# A Helical Minibinder for a Phosphate Transport Regulator

The surface covered by this binder, on a phosphate transport regulator from Oscillospiraceae, was a hydrophobic groove between helices, with polar and acidic side chains along its rim and an aromatic patch to one side.

Target sequence: MKYACQAAKKLQDILQHFNIENLPQKQEEMHMIEHAADQEKHTMMNQLAREFITPIEREDIIDLAQALDEVTDKIEDVLMRIYMYHINDIRPEALEFANLIVQCCDHLLAAMQEFYNFRKQTHIHEHVVEVNTLEESGDKLYIDTVHQLYGEDGKTAVKIGWVRAFDRFEDCCDGCEQVANLLESIIMKNT

Starting binder, 63 residues: HMTDEELAQAIRDFTPWVIERGRERAAKAGPEERIEIAAEVQRKIFVRKNFLFLLTGKPFKPQ

Predicted complex (target, then binder):
């Protein structure tokens, strides 16, 4: 979860201070975060293979690990799409999406940390609800942004590049919602 | 707001608590229910150790 939060905040920083000339270096920095998250997943999978548990508990942990890794990978893919389509200027809507993704990841982190407060009532469900609300805001932002984009004067190739990038931004919000749903299910079974 | 060490300490605190709670439940249970209680206790510890790994990127250290 920490790596997904780092990736989300890194994406936000890169877009806020966007410079096409240093983008390849920023992509490498983001790739190192994704690589660390992938290494964590592989190390955890090896340890799971050695534990004597029922298949259901093993599968739940594997599913959550895969969903978390996908969030980090999707965040990296946003930068890759920006590079692939020669996006030189960052639209305000991209900054709004980055903020939604950061908020989703921060709520997921808080929910996972609150699971360890076993002596008191927790607010884990409230964090999951906030992620679902943020994902709904992301869906609306996507629709309104694409509608706005195709209403503007400009080259069709530029519009297509931005739609492909916004598809990846929206995928990050969906990925966060999938993590939230898995997390709540696992926590409820083990509270 | 919790540090990695605070989270690890929470597992160390949880482990004896859930074992003692399981022992109390088992004292009132039949043989089949005792097996289920033991499995439940182990599952709750297992989930928390692996969640810590997913949360922090570091394996749980018992001590």
């Amino acid at each position: 979860m920490k790596y997904a939060c780092q990736a989300a905040k890194k994406l936000q920083d890169i877009l806020q201070h966007f410079n096409i000339e240093n983008l390849p270096q920023k992509q490498e920095e983001m790739h190192m975060i994704e690589h660390a998250a992938d290494q964590e997943k592989h190390t955890m999978m090896n340890q799971l293979a050695r534990e004597f548990i029922t298949p259901i508990e093993r599968e739940d942990i594997i599913d959550l690990a895969q969903a978390l890794d996908e969030v980090t990978d999707k965040i990296e893919d946003v930068l890759m799409r920006i590079y692939m389509y020669h996006i030189n200027d960052i639209r305000p809507e991209a900054l709004e999406f980055a903020n939604l993704i950061v908020q989703c990841c921060d709520h997921l982190l808080a929910a996972m940390q609150e699971f360890y407060n076993f002596r008191k009532q927790t607010h884990i469900h409230e964090h999951v609800v906030e992620v679902n609300t943020l994902e709904e805001s992301g869906d609306k932002l996507y629709i309104d942004t694409v509608h706005q984009l195709y209403g503007e004067d400009g080259k069709t190739a530029v519009k297509i590049g931005w739609v492909r990038a916004f598809d990846r931004f929206e995928d990050c919000c969906d990925g966060c919602e999938q993590v939230a749903n898995l997390l709540e299910s696992i926590i409820m079974k083990n509270t | 707001h919790m540090t990695d060490e605070e989270l690890a300490q929470a597992i160390r605190d949880f482990t004896p608590w859930v074992i003692e709670r399981g022992r109390e439940r088992a004292a009132k249970a039949g043989p089949e229910e005792r097996i289920e209680i033991a499995a439940e206790v182990q599952r709750k510890i297992f989930v928390r150790k692996n969640f810590l790994f997913l949360l922090t990127g570091k394996p749980f250290k018992p001590q």

The binder's second helix lay along the groove, against target residues including Met44, Ile61, Leu64 and Met112, while its first helix covered the target's Tyr116 and Phe118. All structures and effects described here came from computation, and none from experiment. Each variant was made from, and compared with, the best design so far, called the incumbent.

## A10V, L52N and L54F

Binder Ala10 rested on target Tyr116, to which the backbone of Leu52 was hydrogen-bonded, and Leu54 sat among the target's Met44, Leu64, Ala65 and Leu68. Replacing all three was predicted to destabilize the complex severely. No reliable binding geometry emerged. Added bulk in the groove or lost hydrophobic surface at position 52 may have contributed.

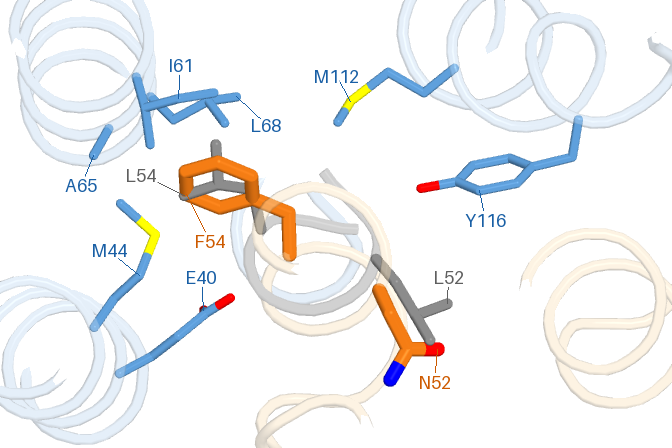
L54F and L52N, overlaid on the earlier pose near target Met44, Leu68 and Tyr116, with old side chains in gray, new ones in orange and target residues in blue. Here and below, any dashes link polar atoms that lie close in one sampled model; the text follows the consensus of the predictions, so the two can differ.

## I11L and P31E

Binder Ile11 touched target Tyr116, whereas Pro31 had no lasting partner. Computed binding went up, and both substitutions were carried forward. Leu11 still met Tyr116, binder Leu52 replaced Ala10 against that ring, and binder Lys49 gained a salt bridge to target Glu51. Leucine and glutamate both suit helices better than the residues they replaced, so either could have helped.

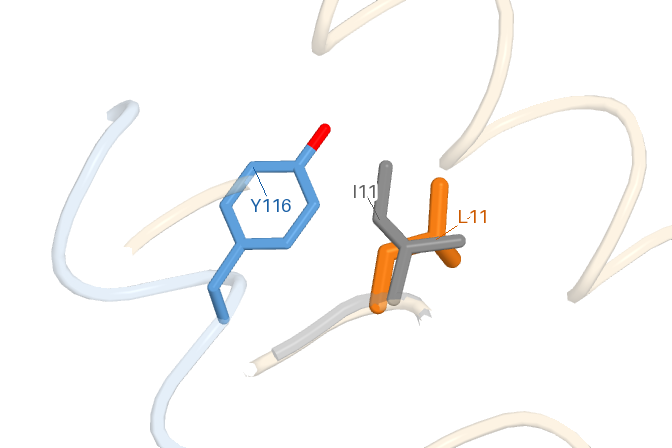
I11L beside target Tyr116.

## L54R

Binder Leu54 filled the pocket formed by target Met44, Leu64, Ala65 and Leu68, and its backbone bonded to that of target Met1. With arginine there, the design was predicted to bind far more weakly. It could not be placed with confidence, probably because the nonpolar pocket offered nothing to compensate for burying a charge.

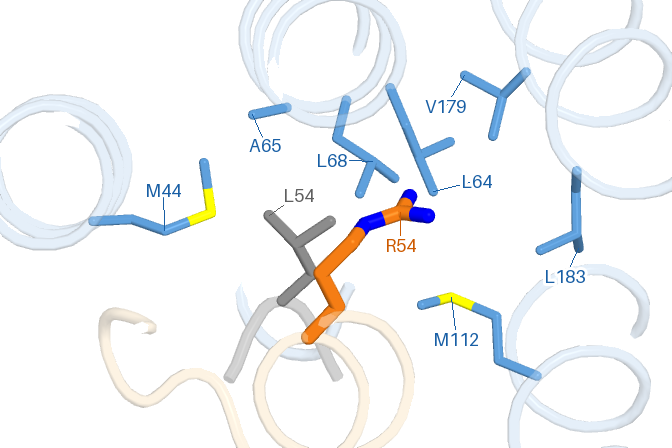
L54R, overlaid on the earlier pose among target Met44, Leu64, Ala65 and Leu68.

## R43A and V47N

Binder Arg43 formed a salt bridge with target Glu57, and Val47 lay against target Phe115 and Asn190. The pair of substitutions was predicted to impair binding greatly. The binder's position became uncertain. Alanine could not supply the ion pair, and asparagine put a polar amide beside an aromatic ring; either might explain the loss.

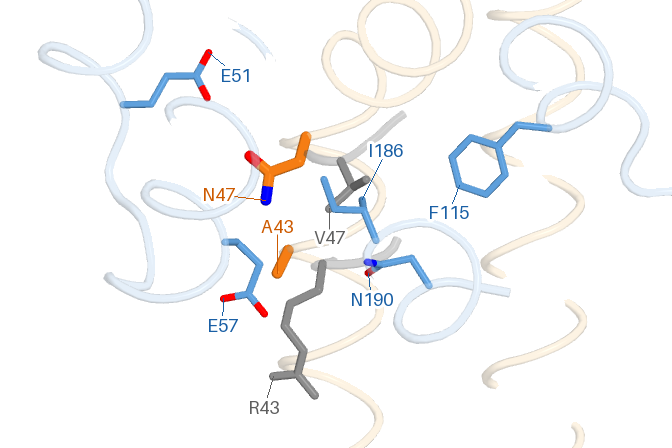
V47N and R43A, overlaid on the earlier pose near target Glu57, Phe115 and Asn190.

## W17F, K44L and P59F

In the incumbent, Trp17 leaned on target Phe118, Lys44 met target Asn190 and bonded to the backbone of Thr191, and Pro59 grazed target Gln47. Computed binding fell steeply. No dependable model of the complex resulted. The smaller ring at 17 or the missing hydrogen bond at 44 were possible causes, but neither was isolated.

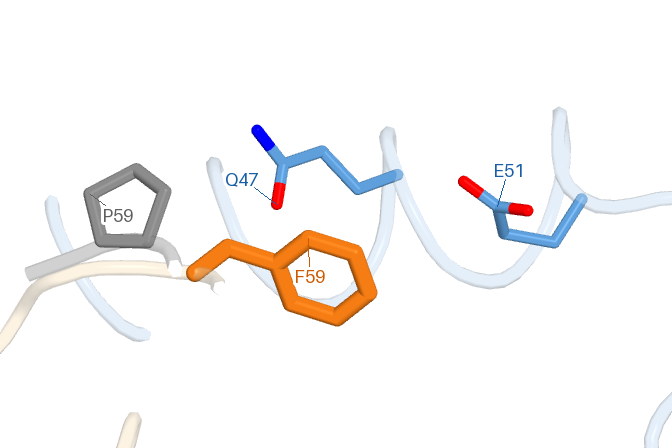
P59F near target Gln47 and Glu51.

## D13Y

Binder Asp13 lay against target Phe118. Tyrosine at this position was predicted to destabilize the complex markedly. There was no trustworthy arrangement to inspect, but binder Phe14 and Trp17 already flanked Phe118, and perhaps left no room for another ring.

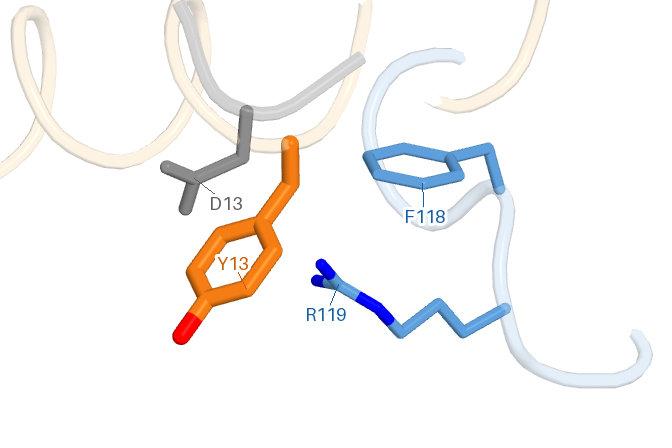
D13Y, overlaid on the earlier pose beside target Phe118 and Arg119.

## L7V, R43H and R48Y

Binder Leu7 touched target Gln113 and Tyr116, and Arg43 paired with target Glu57. Binder Arg48 lay across the target's Phe115 and Tyr116 and hydrogen-bonded to the backbone of Asn190. The variant was predicted to bind much more weakly. Its placement was unresolved. Histidine and tyrosine plausibly failed to reproduce the arginines' flexible reach and charge, although the shorter valine may also have mattered.

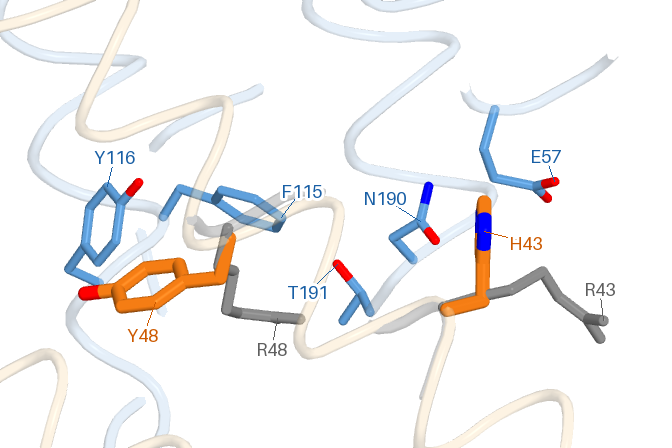
R48Y and R43H, overlaid on the earlier pose near target Glu57, Phe115, Tyr116 and Asn190.

## F53R

Binder Phe53 covered target Glu40, Thr43 and Met44. Computed binding went down sharply with arginine in its place. No convincing complex formed despite the nearby glutamate, suggesting that this site needed a broad nonpolar face more than a complementary charge.

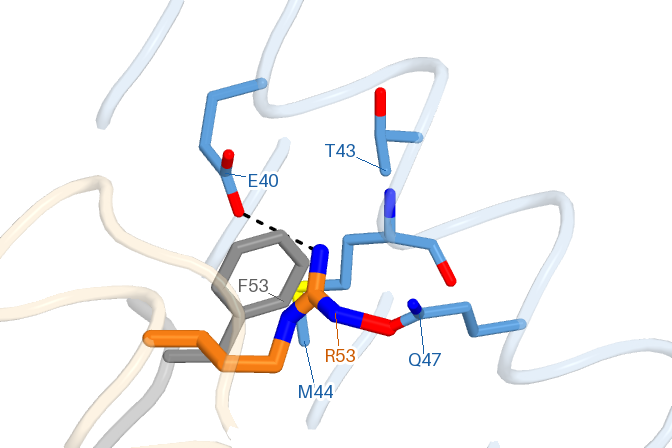
F53R near target Glu40, Thr43, Met44 and Gln47.

## W17Y and R43E

Binder Trp17 contacted target Phe118, and Arg43 was salt-bridged to target Glu57. These substitutions were predicted to impair binding severely. The new contacts could not be established. Repulsion between binder Glu43 and target Glu57 was a likely factor, possibly alongside poorer coverage of Phe118.

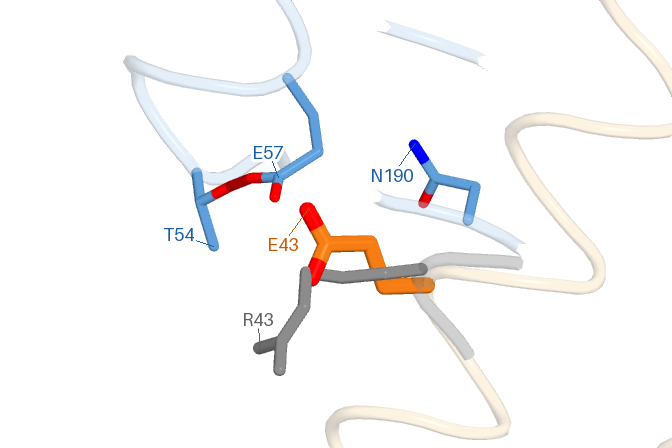
R43E, overlaid on the earlier pose near target Thr54, Glu57 and Asn190.

## L52F

Binder Leu52 both touched target Tyr116 and hydrogen-bonded to it through the backbone. Phenylalanine was predicted to stabilize the complex, and this variant became the incumbent. Phe52 kept the hydrogen bond but lost the packing, so the contacts did not explain the gain.

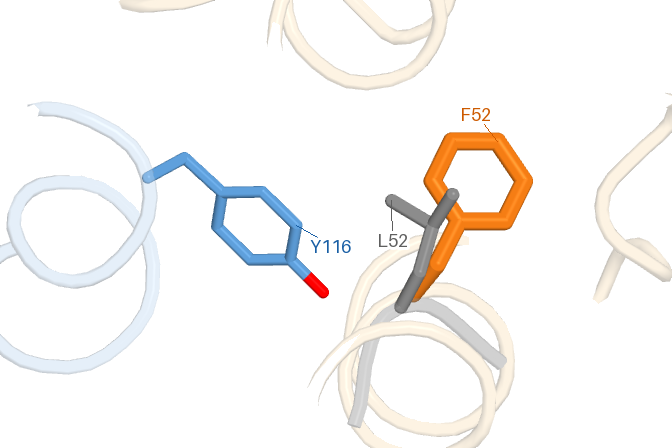
L52F beside target Tyr116.

## K44L and F53I

Binder Lys44 rested on target Asn190, while Phe53 spanned target Glu40, Thr43 and Met44. Computed binding went down. Leu44 still reached Asn190, and binder Arg43 gained a hydrogen bond to it, but Ile53 retained only Met44. The smaller footprint at 53 seemed the likelier cause, consistent with a preference for a flat ring.

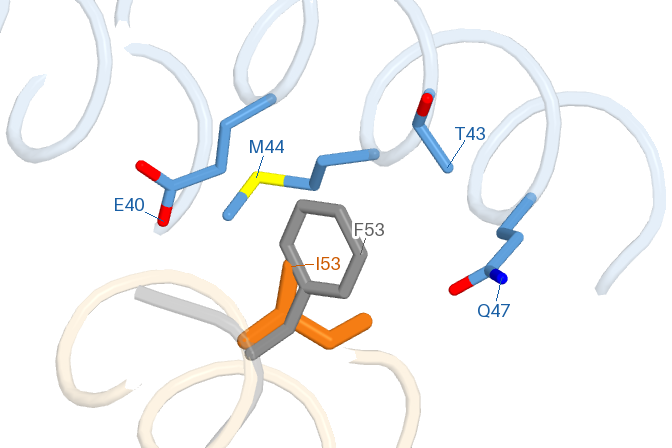
F53I near target Glu40, Thr43, Met44 and Gln47.

## H1Q, T15I and P59F

Binder His1 and Pro59 made only glancing contact with target Gln113 and Gln47, respectively, and Thr15 had no regular partner. The variant was predicted to bind more tightly, and all three substitutions were kept. Gln1 brushed target Leu109 and Gln113, Ile15 stayed out of the interface, and Phe59 settled onto target Thr43 and Gln47. Binder Leu54 also reached target Met112. Wider coverage of the rim by Phe59 was a plausible reason, though it was never tested alone and had not offset W17F and K44L earlier.

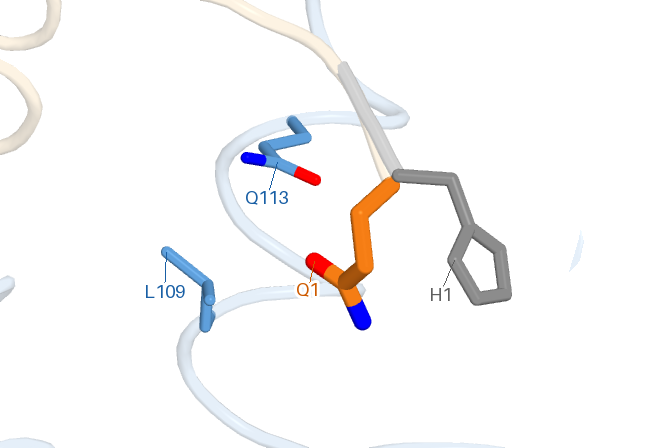
H1Q near target Leu109 and Gln113.

## D13L, W17T and K44T

Binder Asp13 and Trp17 both bordered target Phe118, and Lys44 lay on target Asn190. Together the substitutions were predicted to destabilize the complex greatly. Neither Leu13 nor Thr17 held a lasting contact, and Thr44 scarcely reached Asn190. Binder Arg48 picked up Phe118, apparently too little to make up for the first helix's reduced grip.

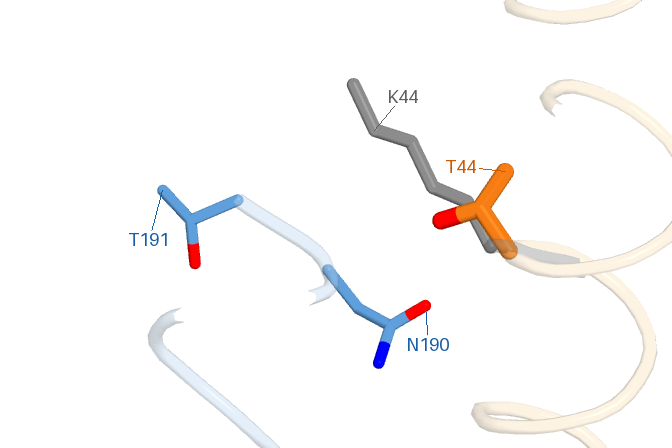
K44T near target Asn190 and Thr191.

## F14W, F52L and G57R

Binder Phe14 met target Phe118, the Phe52 backbone bonded to target Tyr116, and Gly57 skimmed target Lys2 and Glu40. A large drop in computed binding followed. Trp14 kept Phe118, Leu52 regained packing with Tyr116, and Arg57 lay against target Lys2, Tyr3 and Glu40. Despite further gains elsewhere, binder Asp13 and Trp17 lost Phe118. The larger tryptophan may have displaced them, and undoing the favorable L52F probably added to the cost.

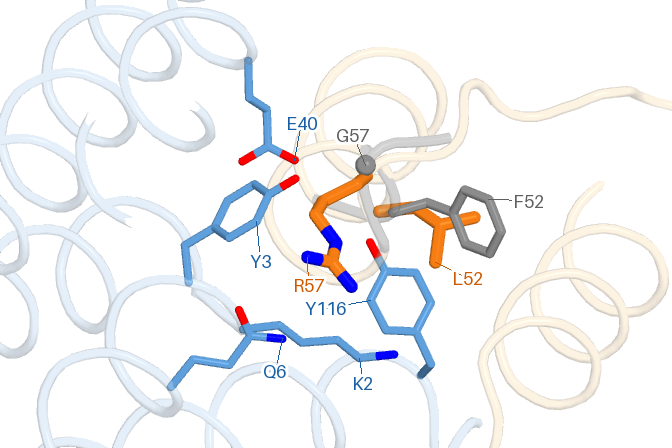
G57R and F52L near target Lys2, Tyr3, Glu40 and Tyr116.

## F14L, F46T and L54F

Binder Phe14 touched target Phe118, Phe46 covered target Leu48, Ile53, Glu57 and Ile61, and Leu54 occupied its nonpolar pocket. This combination was predicted to bind far more weakly. Leu14 reached both Tyr116 and Phe118, but Thr46 merely grazed Ile53. Phe54 stayed in the pocket and added Ile61, which binder Phe51 lost. Uncovering the patch beneath position 46 probably hurt, and the larger ring at 54 may have disturbed its neighbors.

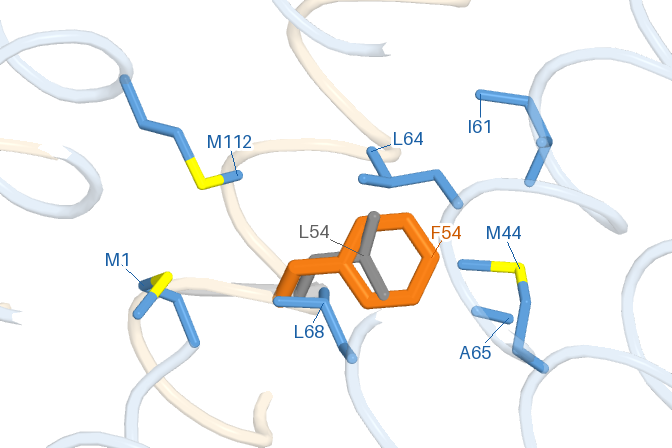
L54F among target Met44, Ile61, Leu64, Leu68 and Met112.

## Q1H, A39R and N50Y

Binder Gln1 lightly touched target Leu109 and Gln113, Ala39 had no consistent partner, and Asn50 lay on target Met44 and Ile61. Computed binding was essentially unchanged, and the incumbent was retained. His1 and Arg39 remained marginal, while Tyr50 added target Gln47, Leu48 and a hydrogen bond to Glu51. The cost of stripping water from those polar groups, or the accompanying substitutions, may have cancelled any benefit.

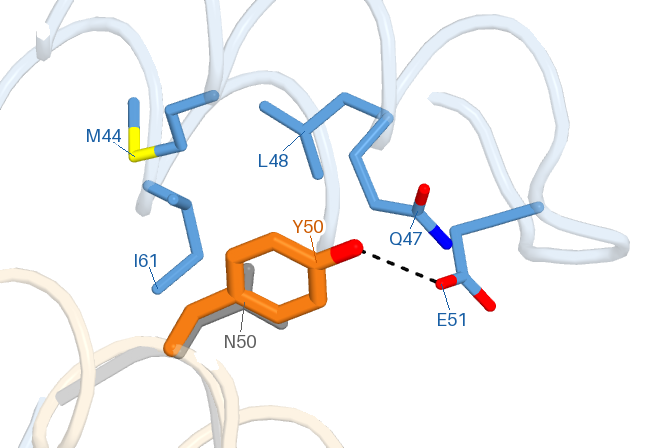
N50Y among target Met44, Gln47, Leu48, Glu51 and Ile61.

## F46Y and R48H

Binder Phe46 sat on the patch around target Leu48 and Ile61, and Arg48 linked target Phe115 and Tyr116 with the Asn190 backbone. The two changes were predicted to impair binding heavily. No credible bound arrangement was found. The added hydroxyl may have been costly to bury, and histidine was probably too short to preserve arginine's hydrogen bond.

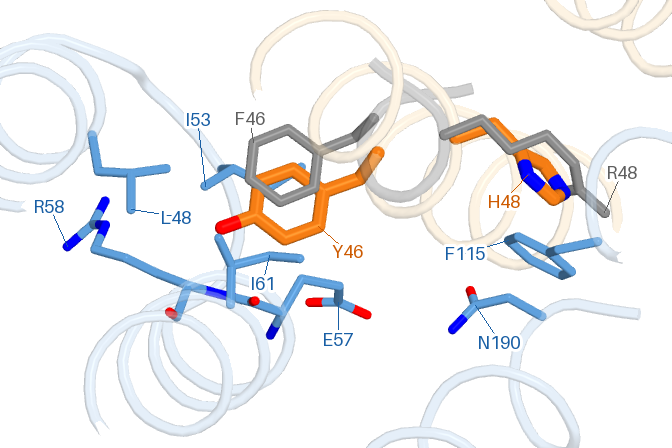
R48H and F46Y, overlaid on the earlier pose near target Leu48, Ile61, Phe115 and Asn190.

## The resulting design

The best design carried H1Q, I11L, T15I, P31E, L52F and P59F, and was predicted to bind far more tightly than the starting binder, with a confidently modelled interface.

Final sequence: QMTDEELAQALRDFIPWVIERGRERAAKAGEEERIEIAAEVQRKIFVRKNFFFLLTGKFFKPQ

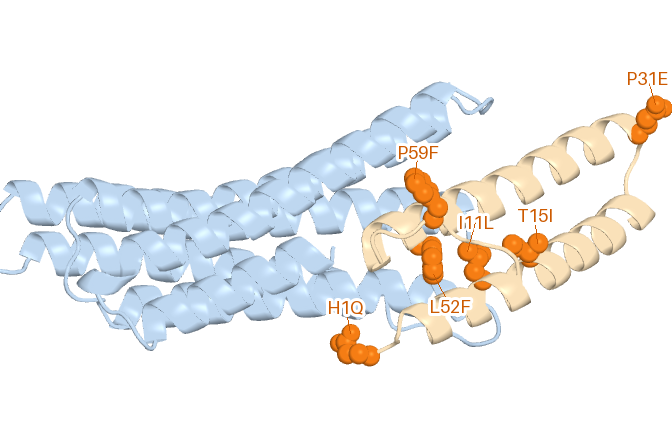
The final complex, with the target in pale blue, the binder in pale orange and side chains that differ from the start as orange spheres.

## What the target wanted from a binder

The predictions favored a nonpolar face on the binder's second helix, made of Phe46, Val47, Phe51, Phe53, Leu54 and Leu55. Arginine at 53 or 54 was strongly disfavored on its own. Smaller residues at 46 and 53, asparagine at 47 and phenylalanine at 54 appeared only in losing combinations. The case for Phe51 and Leu55 rested on their modelled contacts, since neither was varied.

Around that face, the predictions favored keeping binder Arg43 opposite target Glu57, binder Lys44 and Arg48 beside target Asn190, and binder Asp13, Phe14 and Trp17 around target Phe118. Of these positions, only 13 was tested singly.

Predicted gains came with changes outside the central contacts: phenylalanine at 52 by itself, and leucine at 11 and phenylalanine at 59 within combinations. Overall, the predictions favored refining the periphery while avoiding charge in the groove, loss of the interface arginines and reshaping of the cluster around target Phe118.